# Fitting a helical minibinder to an ABM domain-containing protein

The starting design is a 66-residue minibinder that rests its first and third helices against a bacterial ABM domain-containing protein.

Target sequence: MIVAISRFRAAPEDAERLVARFQERARRVDAHEGFLGLEVLRSFERSPELLLVTRWRDKEAMRSYFQSEDFRKAKEASAEQEGATFAIYEVVGT

Starting binder sequence: SEALESMALSIFRFYGGSDPELIRRARRVFRDPELAPEAIDAIARRPEDNEAKLERIIARLERKLQ

Folding the sequences together gives this model.
Amino acid sequence: MIVAISRFRAAPEDAERLVARFQERARRVDAHEGFLGLEVLRSFERSPELLLVTRWRDKEAMRSYFQSEDFRKAKEASAEQEGATFAIYEVVGT
Amino acid sequence: SEALESMALSIFRFYGGSDPELIRRARRVFRDPELAPEAIDAIARRPEDNEAKLERIIARLERKLQ
Repeated sequence: MIVAISRFRAAPEDAERLVARFQERARRVDAHEGFLGLEVLRSFERSPELLLVTRWRDKEAMRSYFQSEDFRKAKEASAEQEGATFAIYEVVGT
Repeated sequence: SEALESMALSIFRFYGGSDPELIRRARRVFRDPELAPEAIDAIARRPEDNEAKLERIIARLERKLQ
């Protein structure tokens, strides 16, 4: 199983708007073969850290997503987010 | 842009980029805001790659830094 995590910092006035955008994007990604789910996490601070956590069945599912229009749009959105980070992990233990 | 750099580097490693020297060269390319999106597209275009193909992509884009 592959997990991709996007991390964002949000101003208090932007947090709800960003969460709504991530939830909308999650609904579009749901159609991809091998997509297992998406969670939006928020820290307890006034200016929260937001995590977009996506889970994928295997490497092939993730590679297929990287070739998609949905990824192209996500890449463009990330380019406009100062301080955002992206990381990919393989699940190696339970 | 830190976001594009982190994304490009994560994808580079995901496609098999493991050599420390190649990663160092790749990071210079990924820090360029015009080259990072191009690098992501080139790396992702093929479903399965080896490090030699990744090196060829980086070498090509490095020439654009000059």

The binder's first helix runs along a target strand, where binder Ser6 and Ser10 hydrogen-bond to the backbone of target Phe86. Binder Met7, Ile11 and Phe14 cover a hydrophobic surface that includes target Phe66, Phe71, Phe86 and Ile88. From the third helix, binder Ile40 and Ala44 add packing, and Asp41 pairs with target Lys75.

All structures and binding effects here are computed, and it would take experiments to confirm them. Each trial mutates the best binder so far, the incumbent, and is compared with it.

## The aromatic contacts and the interface rim

Binder Phe14 nestles among target Ile2, Lys59, Met62, Arg63, Phe66 and Ile88. What happens on changing phenylalanine 14 to tryptophan? The predicted effect is strongly negative. Tryptophan keeps the same neighbours and adds a hydrogen bond from its backbone to target Lys59, so the contacts alone do not explain the loss. The larger ring may fit the space poorly.

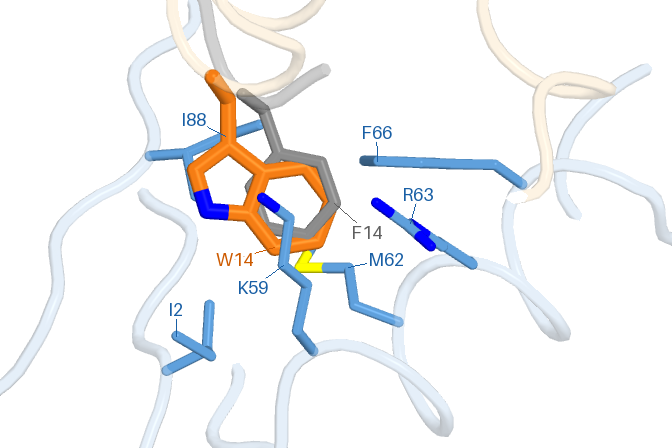
Phenylalanine 14 to tryptophan, with the old side chain gray, the new one orange, and target residues including Lys59, Phe66 and Ile88 blue. Each close-up shows one of several predicted models, with close polar atoms joined by dashes; the discussion ignores those that don't recur across predictions.

Binder Glu2 grazes target Gly83 and Ala84, while binder Asp41 forms a salt bridge with target Lys75. How does the design fare with glutamate 2 to proline and aspartate 41 to isoleucine? The pair has a negative predicted effect. The salt bridge disappears, as does a backbone hydrogen bond between binder Ala3 and target Ala84, although binder Phe14 gains one to target Lys59. Either mutation could be responsible.

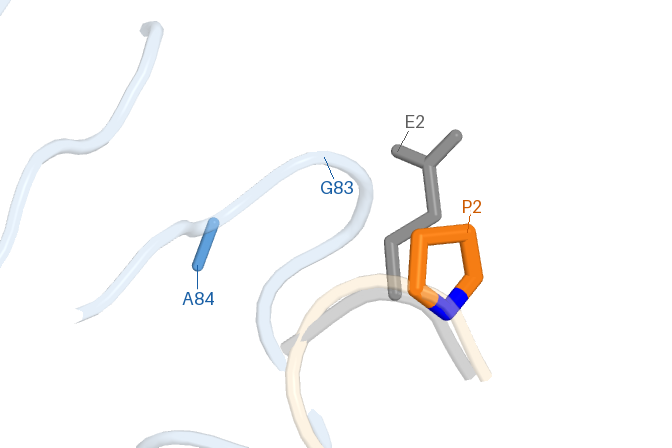
Glutamate 2 to proline, beside target Gly83 and Ala84.

What about aspartate 41 to glutamate, which lengthens the acidic partner of target Lys75? The predicted effect is neutral, and the starting design remains the incumbent. Glutamate makes no lasting contact with the target, which suggests that the salt bridge contributes little.

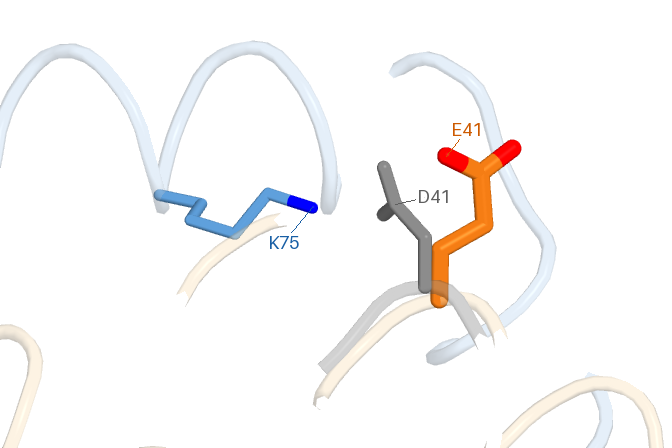
Aspartate 41 to glutamate, with target Lys75.

Next to binder Phe14 in its pocket, binder Tyr15 lies against target Arg63 and Phe66. What follows from phenylalanine 14 to tyrosine together with tyrosine 15 to phenylalanine? The swap is strongly negative for predicted binding. Binder Phe15 keeps the old contacts, whereas Tyr14 hydrogen-bonds to target Lys59 but stops packing against target Met62 and Arg63. The added hydroxyl may unsettle the ring, though the two mutations are not separated.

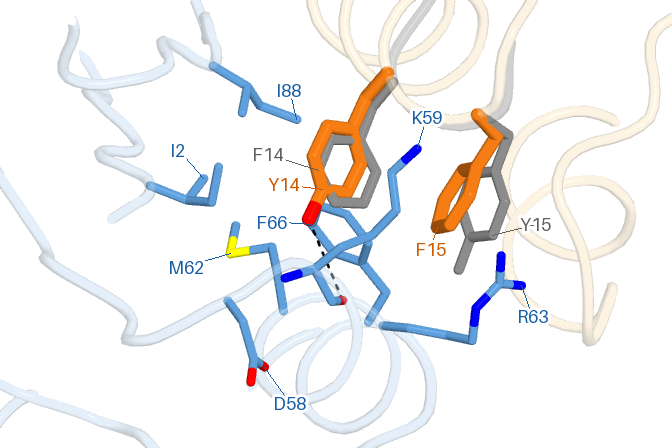
Phenylalanine 14 to tyrosine and tyrosine 15 to phenylalanine, near target Lys59, Met62, Arg63 and Phe66.

## Along the target strand

Binder Ser10 bonds to the backbone of target Phe86 and, like binder Phe14, touches target Ile88. What comes of serine 10 to aspartate with phenylalanine 14 to isoleucine? Here the predicted effect is strongly negative. The binder cannot be placed reliably, so there are no new contacts to interpret. A charge against hydrophobic residues and the loss of the aromatic ring are both plausible causes.

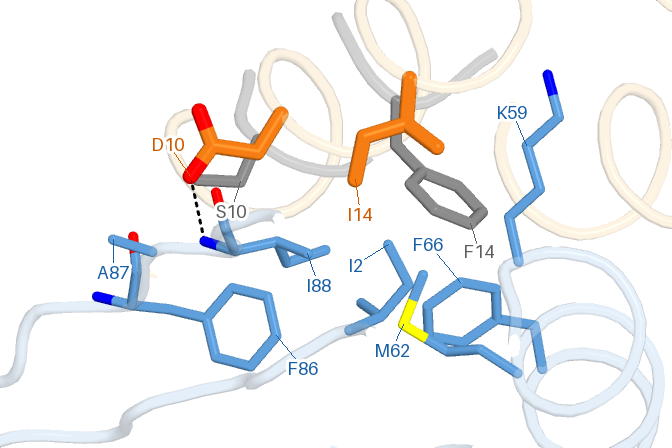
Serine 10 to aspartate and phenylalanine 14 to isoleucine, with target Phe66, Phe86 and Ile88.

Binder Pro47, in a loop, accepts a backbone hydrogen bond from target Arg63. What if proline 47 to asparagine accompanies serine 10 to alanine, which removes the hydroxyl bonded to target Phe86? The predicted effect is positive, and both mutations enter the incumbent. Binder Ala10 still packs against target Phe86 and Ile88, while Asn47 finds no steady partner. Binder Phe14 gains a backbone bond to target Lys59, and binder Ala3 loses its bond to target Ala84. Alanine favors helices and may suit this nonpolar spot, but the loop mutation could also contribute.

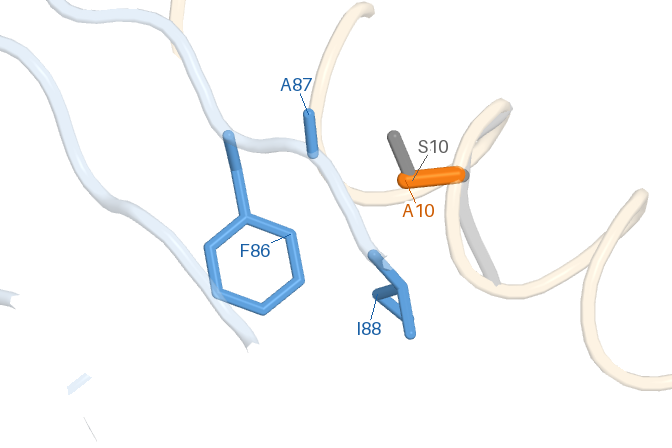
Serine 10 to alanine, against target Phe86, Ala87 and Ile88.

With a methyl group now facing target Phe86 and Ile88, what does alanine 10 to leucine do? Its predicted effect is negative. Leucine also reaches target Phe66 and Ala87, but binder Phe14 loses its bond to target Lys59. The bulk may shift the helix, a reminder that touching more residues need not mean fitting better.

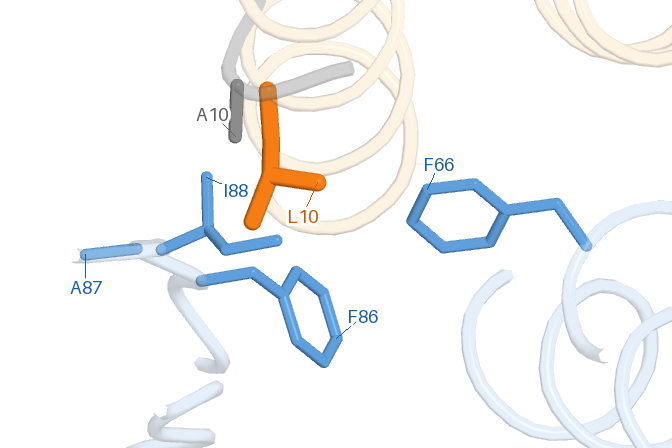
Alanine 10 to leucine, among target Phe66, Phe86, Ala87 and Ile88.

Binder Ser6 touches target Thr85 and bonds to target Phe86, which binder Ala10 also contacts. How do serine 6 to glycine and alanine 10 to glycine compare? Together they are negative for predicted binding. Both glycines only skim the strand, and binder Phe14 loses its contact with target Ile2 and its bond to Lys59, though the start of the helix picks up target Gln81 and Gly83. Lost packing and a more flexible helix are likely costs.

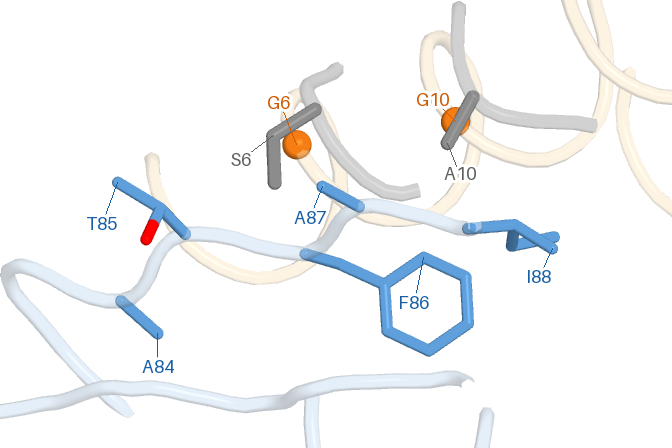
Serine 6 to glycine and alanine 10 to glycine, along target Ala84 to Ile88.

## The two helices and the hydrophobic surface

In the third helix, binder Glu34 has no stable target contact, while Ala44 touches target Phe66 and bonds through its backbone to target Gln67. What results from glutamate 34 to arginine and alanine 44 to isoleucine? A positive predicted effect makes this the new incumbent. Binder Ile44 keeps those contacts and adds target Phe71, while Arg34 remains unengaged. Binder Glu2 now meets target Thr85, and binder Ala3 regains its bond to target Ala84. Fuller packing against the aromatic rings is a likely reason, although neither mutation is tested alone.

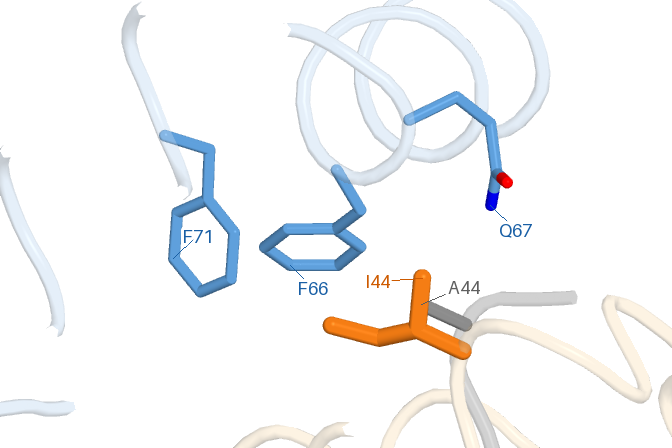
Alanine 44 to isoleucine, with target Phe66, Gln67 and Phe71.

Binder Ala3 rests on target Ser78 and Ala84. Does alanine 3 to glycine make a difference? The predicted effect is about neutral, so alanine stays. The packing goes but the backbone bond to target Ala84 survives, suggesting that the methyl group matters little.

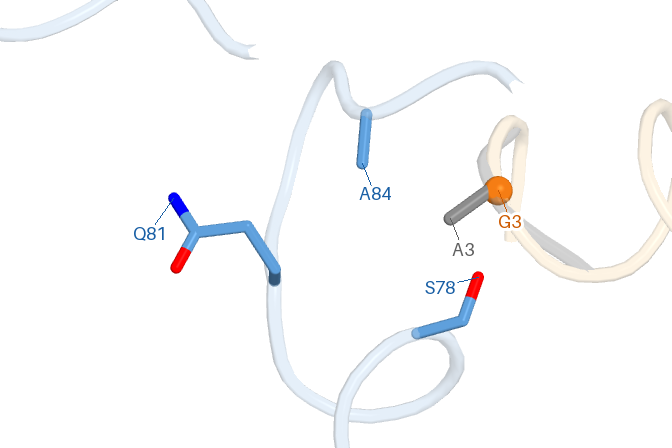
Alanine 3 to glycine, near target Ser78, Gln81 and Ala84.

What happens with aspartate 41 to leucine, which removes the charge paired with target Lys75? Predicted binding is essentially unchanged, and the incumbent stands. Leucine does not settle against the target. As with glutamate, losing the salt bridge seems to cost little, perhaps because water competes for such charges.

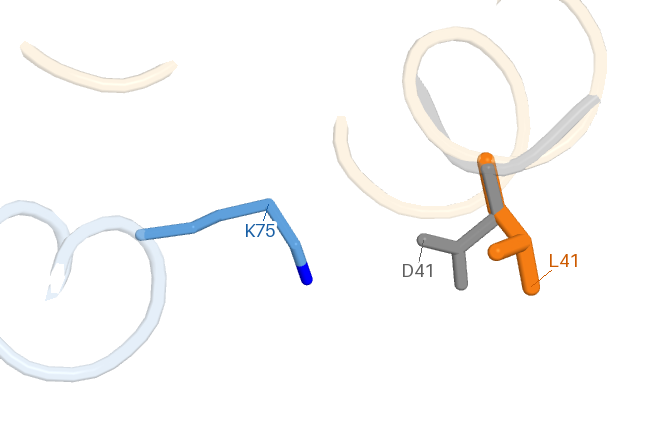
Aspartate 41 to leucine, with target Lys75.

Binder Met7 lies among target Phe71, Lys75 and Phe86, and binder Ala10 now touches target Phe86, Ala87 and Ile88. What do methionine 7 to phenylalanine and alanine 10 to serine bring? Their predicted effect is negative. Binder Phe7 keeps the same partners, and Ser10 recovers its hydrogen bond but packs only against target Phe86. Binder residues 2 to 4 also lose contacts. The rigid ring, the polar hydroxyl or both may disturb how the helix sits.

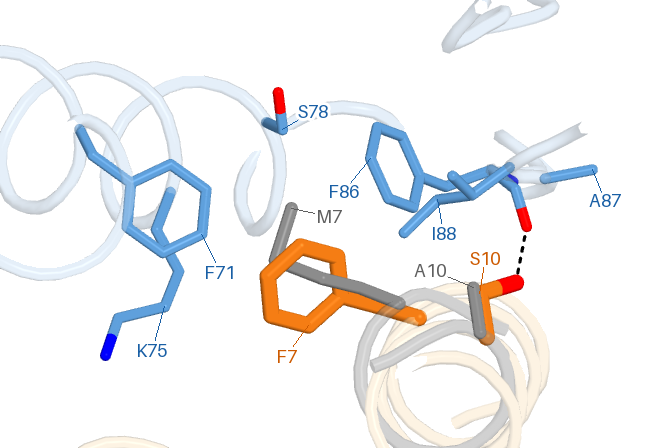
Methionine 7 to phenylalanine and alanine 10 to serine, near target Phe71, Lys75, Phe86 and Ile88.

Binder Ile11 covers target Phe66 and Phe71, beside the pocket holding binder Phe14. How does the design respond to isoleucine 11 to leucine and phenylalanine 14 to glutamine? The predicted effect is large and negative. The binder adopts a different pose, with its Leu11 on target Phe86 and Ile88 and its Gln14 bonded to the backbone of target Ile88. Losing the aromatic anchor probably contributes, though the leucine may too.

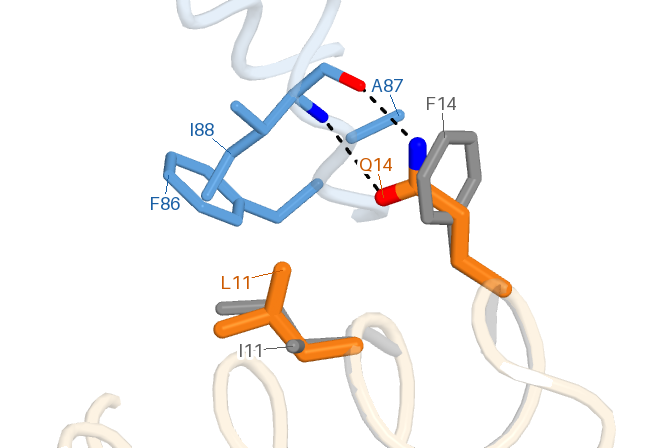
Isoleucine 11 to leucine and phenylalanine 14 to glutamine, with the old binder laid onto the new pose beside target Phe86, Ala87 and Ile88.

## The strand edge and neighbouring loops

Binder Ser6 bonds to the backbone of target Phe86, while binder Asn47 brushes target Arg63 and Gln67. What about serine 6 to aspartate with asparagine 47 to proline? This combination has a negative predicted effect. Proline restores the backbone bond to target Arg63, but aspartate, though still against target Thr85, loses the strand hydrogen bond. That loss may be the cause, since a charged carboxylate cannot donate a hydrogen bond as serine can, but proline may share the responsibility.

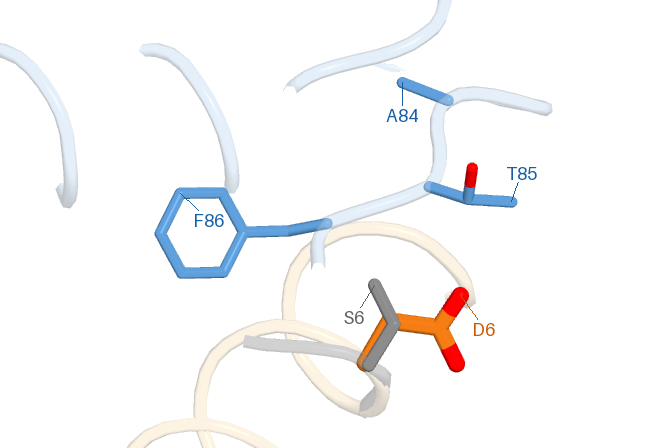
Serine 6 to aspartate, beside target Ala84, Thr85 and Phe86.

Binder Glu2 leans on target Thr85, and binder Ile11 on target Phe66 and Phe71. Where do glutamate 2 to arginine and isoleucine 11 to threonine lead? The effect on predicted binding is negative. Both new residues make only glancing contacts, and binder Phe14 loses its bond to target Lys59 while gaining contact with target Ile2. Smaller, more polar threonine probably covers the aromatic surface less well, although arginine's part is unresolved.

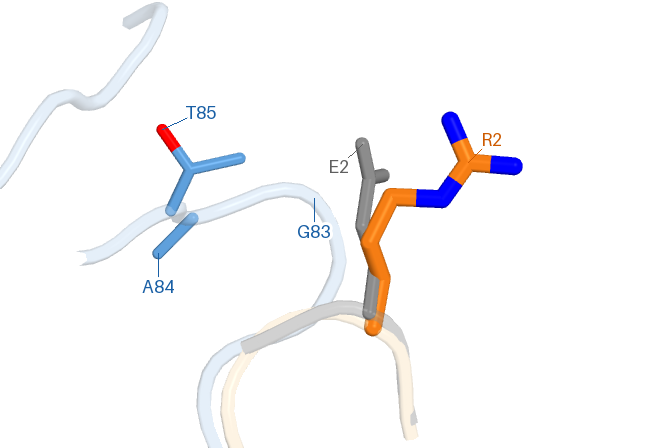
Glutamate 2 to arginine, near target Gly83, Ala84 and Thr85.

What does alanine 10 to lysine do at the contact with target Phe86, Ala87 and Ile88? The predicted effect is negative. Lysine no longer packs against target Ile88. Binder Glu2, Ala3 and Ile40 also lose interactions, though binder Asn47 gains target Gln67. Taken with the leucine result, this suggests there is little room for a long side chain.

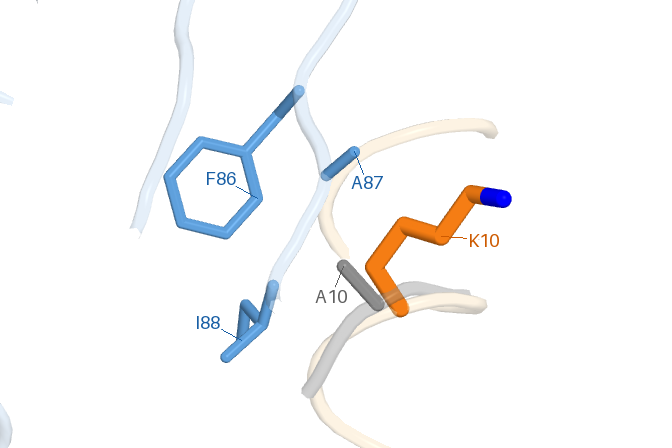
Alanine 10 to lysine, against target Phe86, Ala87 and Ile88.

## Facing the target's helices

Binder Pro37, in the third helix, only just reaches target Lys75. What follows from proline 37 to serine? The mutation has a positive predicted effect and joins the incumbent. Serine hydrogen-bonds to target Lys75 through both its backbone and its side chain, and binder Leu4 now packs against the same lysine. These contacts plausibly explain the gain, and removing proline may also ease the local backbone.

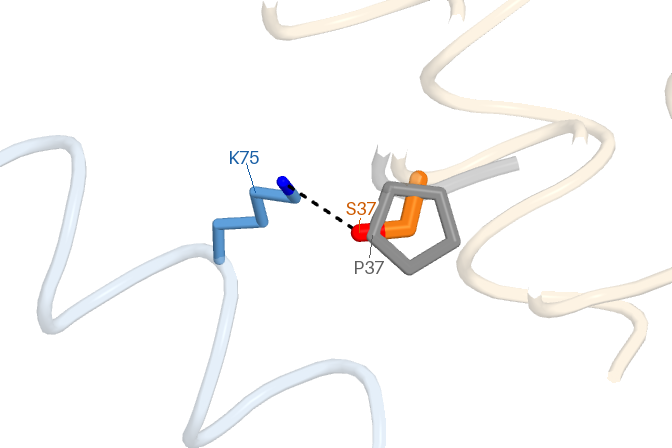
Proline 37 to serine, with target Lys75.

Binder Phe14 sits among target Ile2, Lys59, Met62, Arg63, Phe66 and Ile88. How does phenylalanine 14 to valine fare? Its predicted effect is strongly negative, and phenylalanine stays. Valine makes a backbone bond to target Arg63 but packs only against target Ile88. Although hydrophobic, it appears too short to fill the pocket.

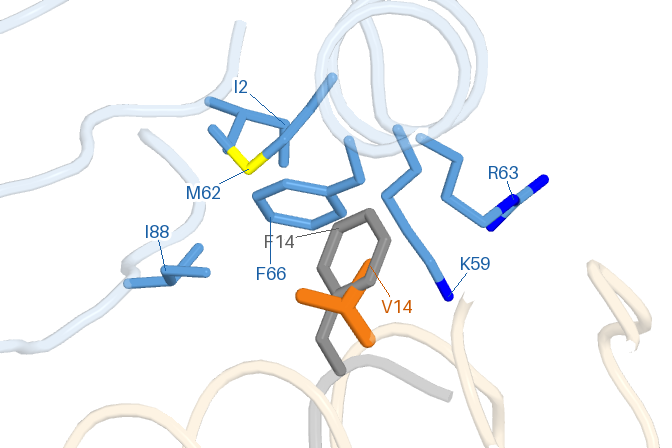
Phenylalanine 14 to valine, among target Ile2, Lys59, Met62, Arg63, Phe66 and Ile88.

## The interface as a whole

The best design combines serine 10 to alanine, glutamate 34 to arginine, proline 37 to serine, alanine 44 to isoleucine and proline 47 to asparagine. Against the start, their joint predicted effect is strongly positive. The interface is modelled with confidence and also includes salt bridges from binder Asp49 to target Lys59 and Arg63.

Final binder sequence: SEALESMALAIFRFYGGSDPELIRRARRVFRDPRLASEAIDAIIRRNEDNEAKLERIIARLERKLQ

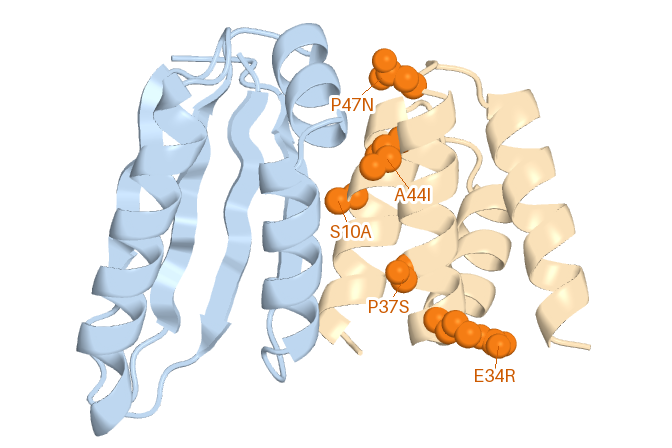
The final complex, with the target pale blue, the binder pale orange and side chains that differ from the start as orange spheres.

Above all, the predictions favor phenylalanine at binder position 14. Tryptophan and valine are each very costly alone, as are the pairs containing tyrosine, isoleucine or glutamine. Around this anchor, the favored design covers target Phe66, Phe71 and Phe86 with hydrophobic binder residues Met7, Ile11, Ile40 and Ile44, although the evidence for these comes from contacts and paired mutations.

Along the strand, the predictions favor small side chains, with alanine at binder position 10 and a hydrogen-bonding serine at 6. Leucine and lysine are best avoided at 10, as is glycine at both positions together, and aspartate at either is suspect. Near target Lys75, they favor serine at binder position 37, whereas the salt bridge from position 41 appears dispensable. In these models, the target wants a well-fitted aromatic anchor, hydrophobic cover beside it and small residues where helix meets strand.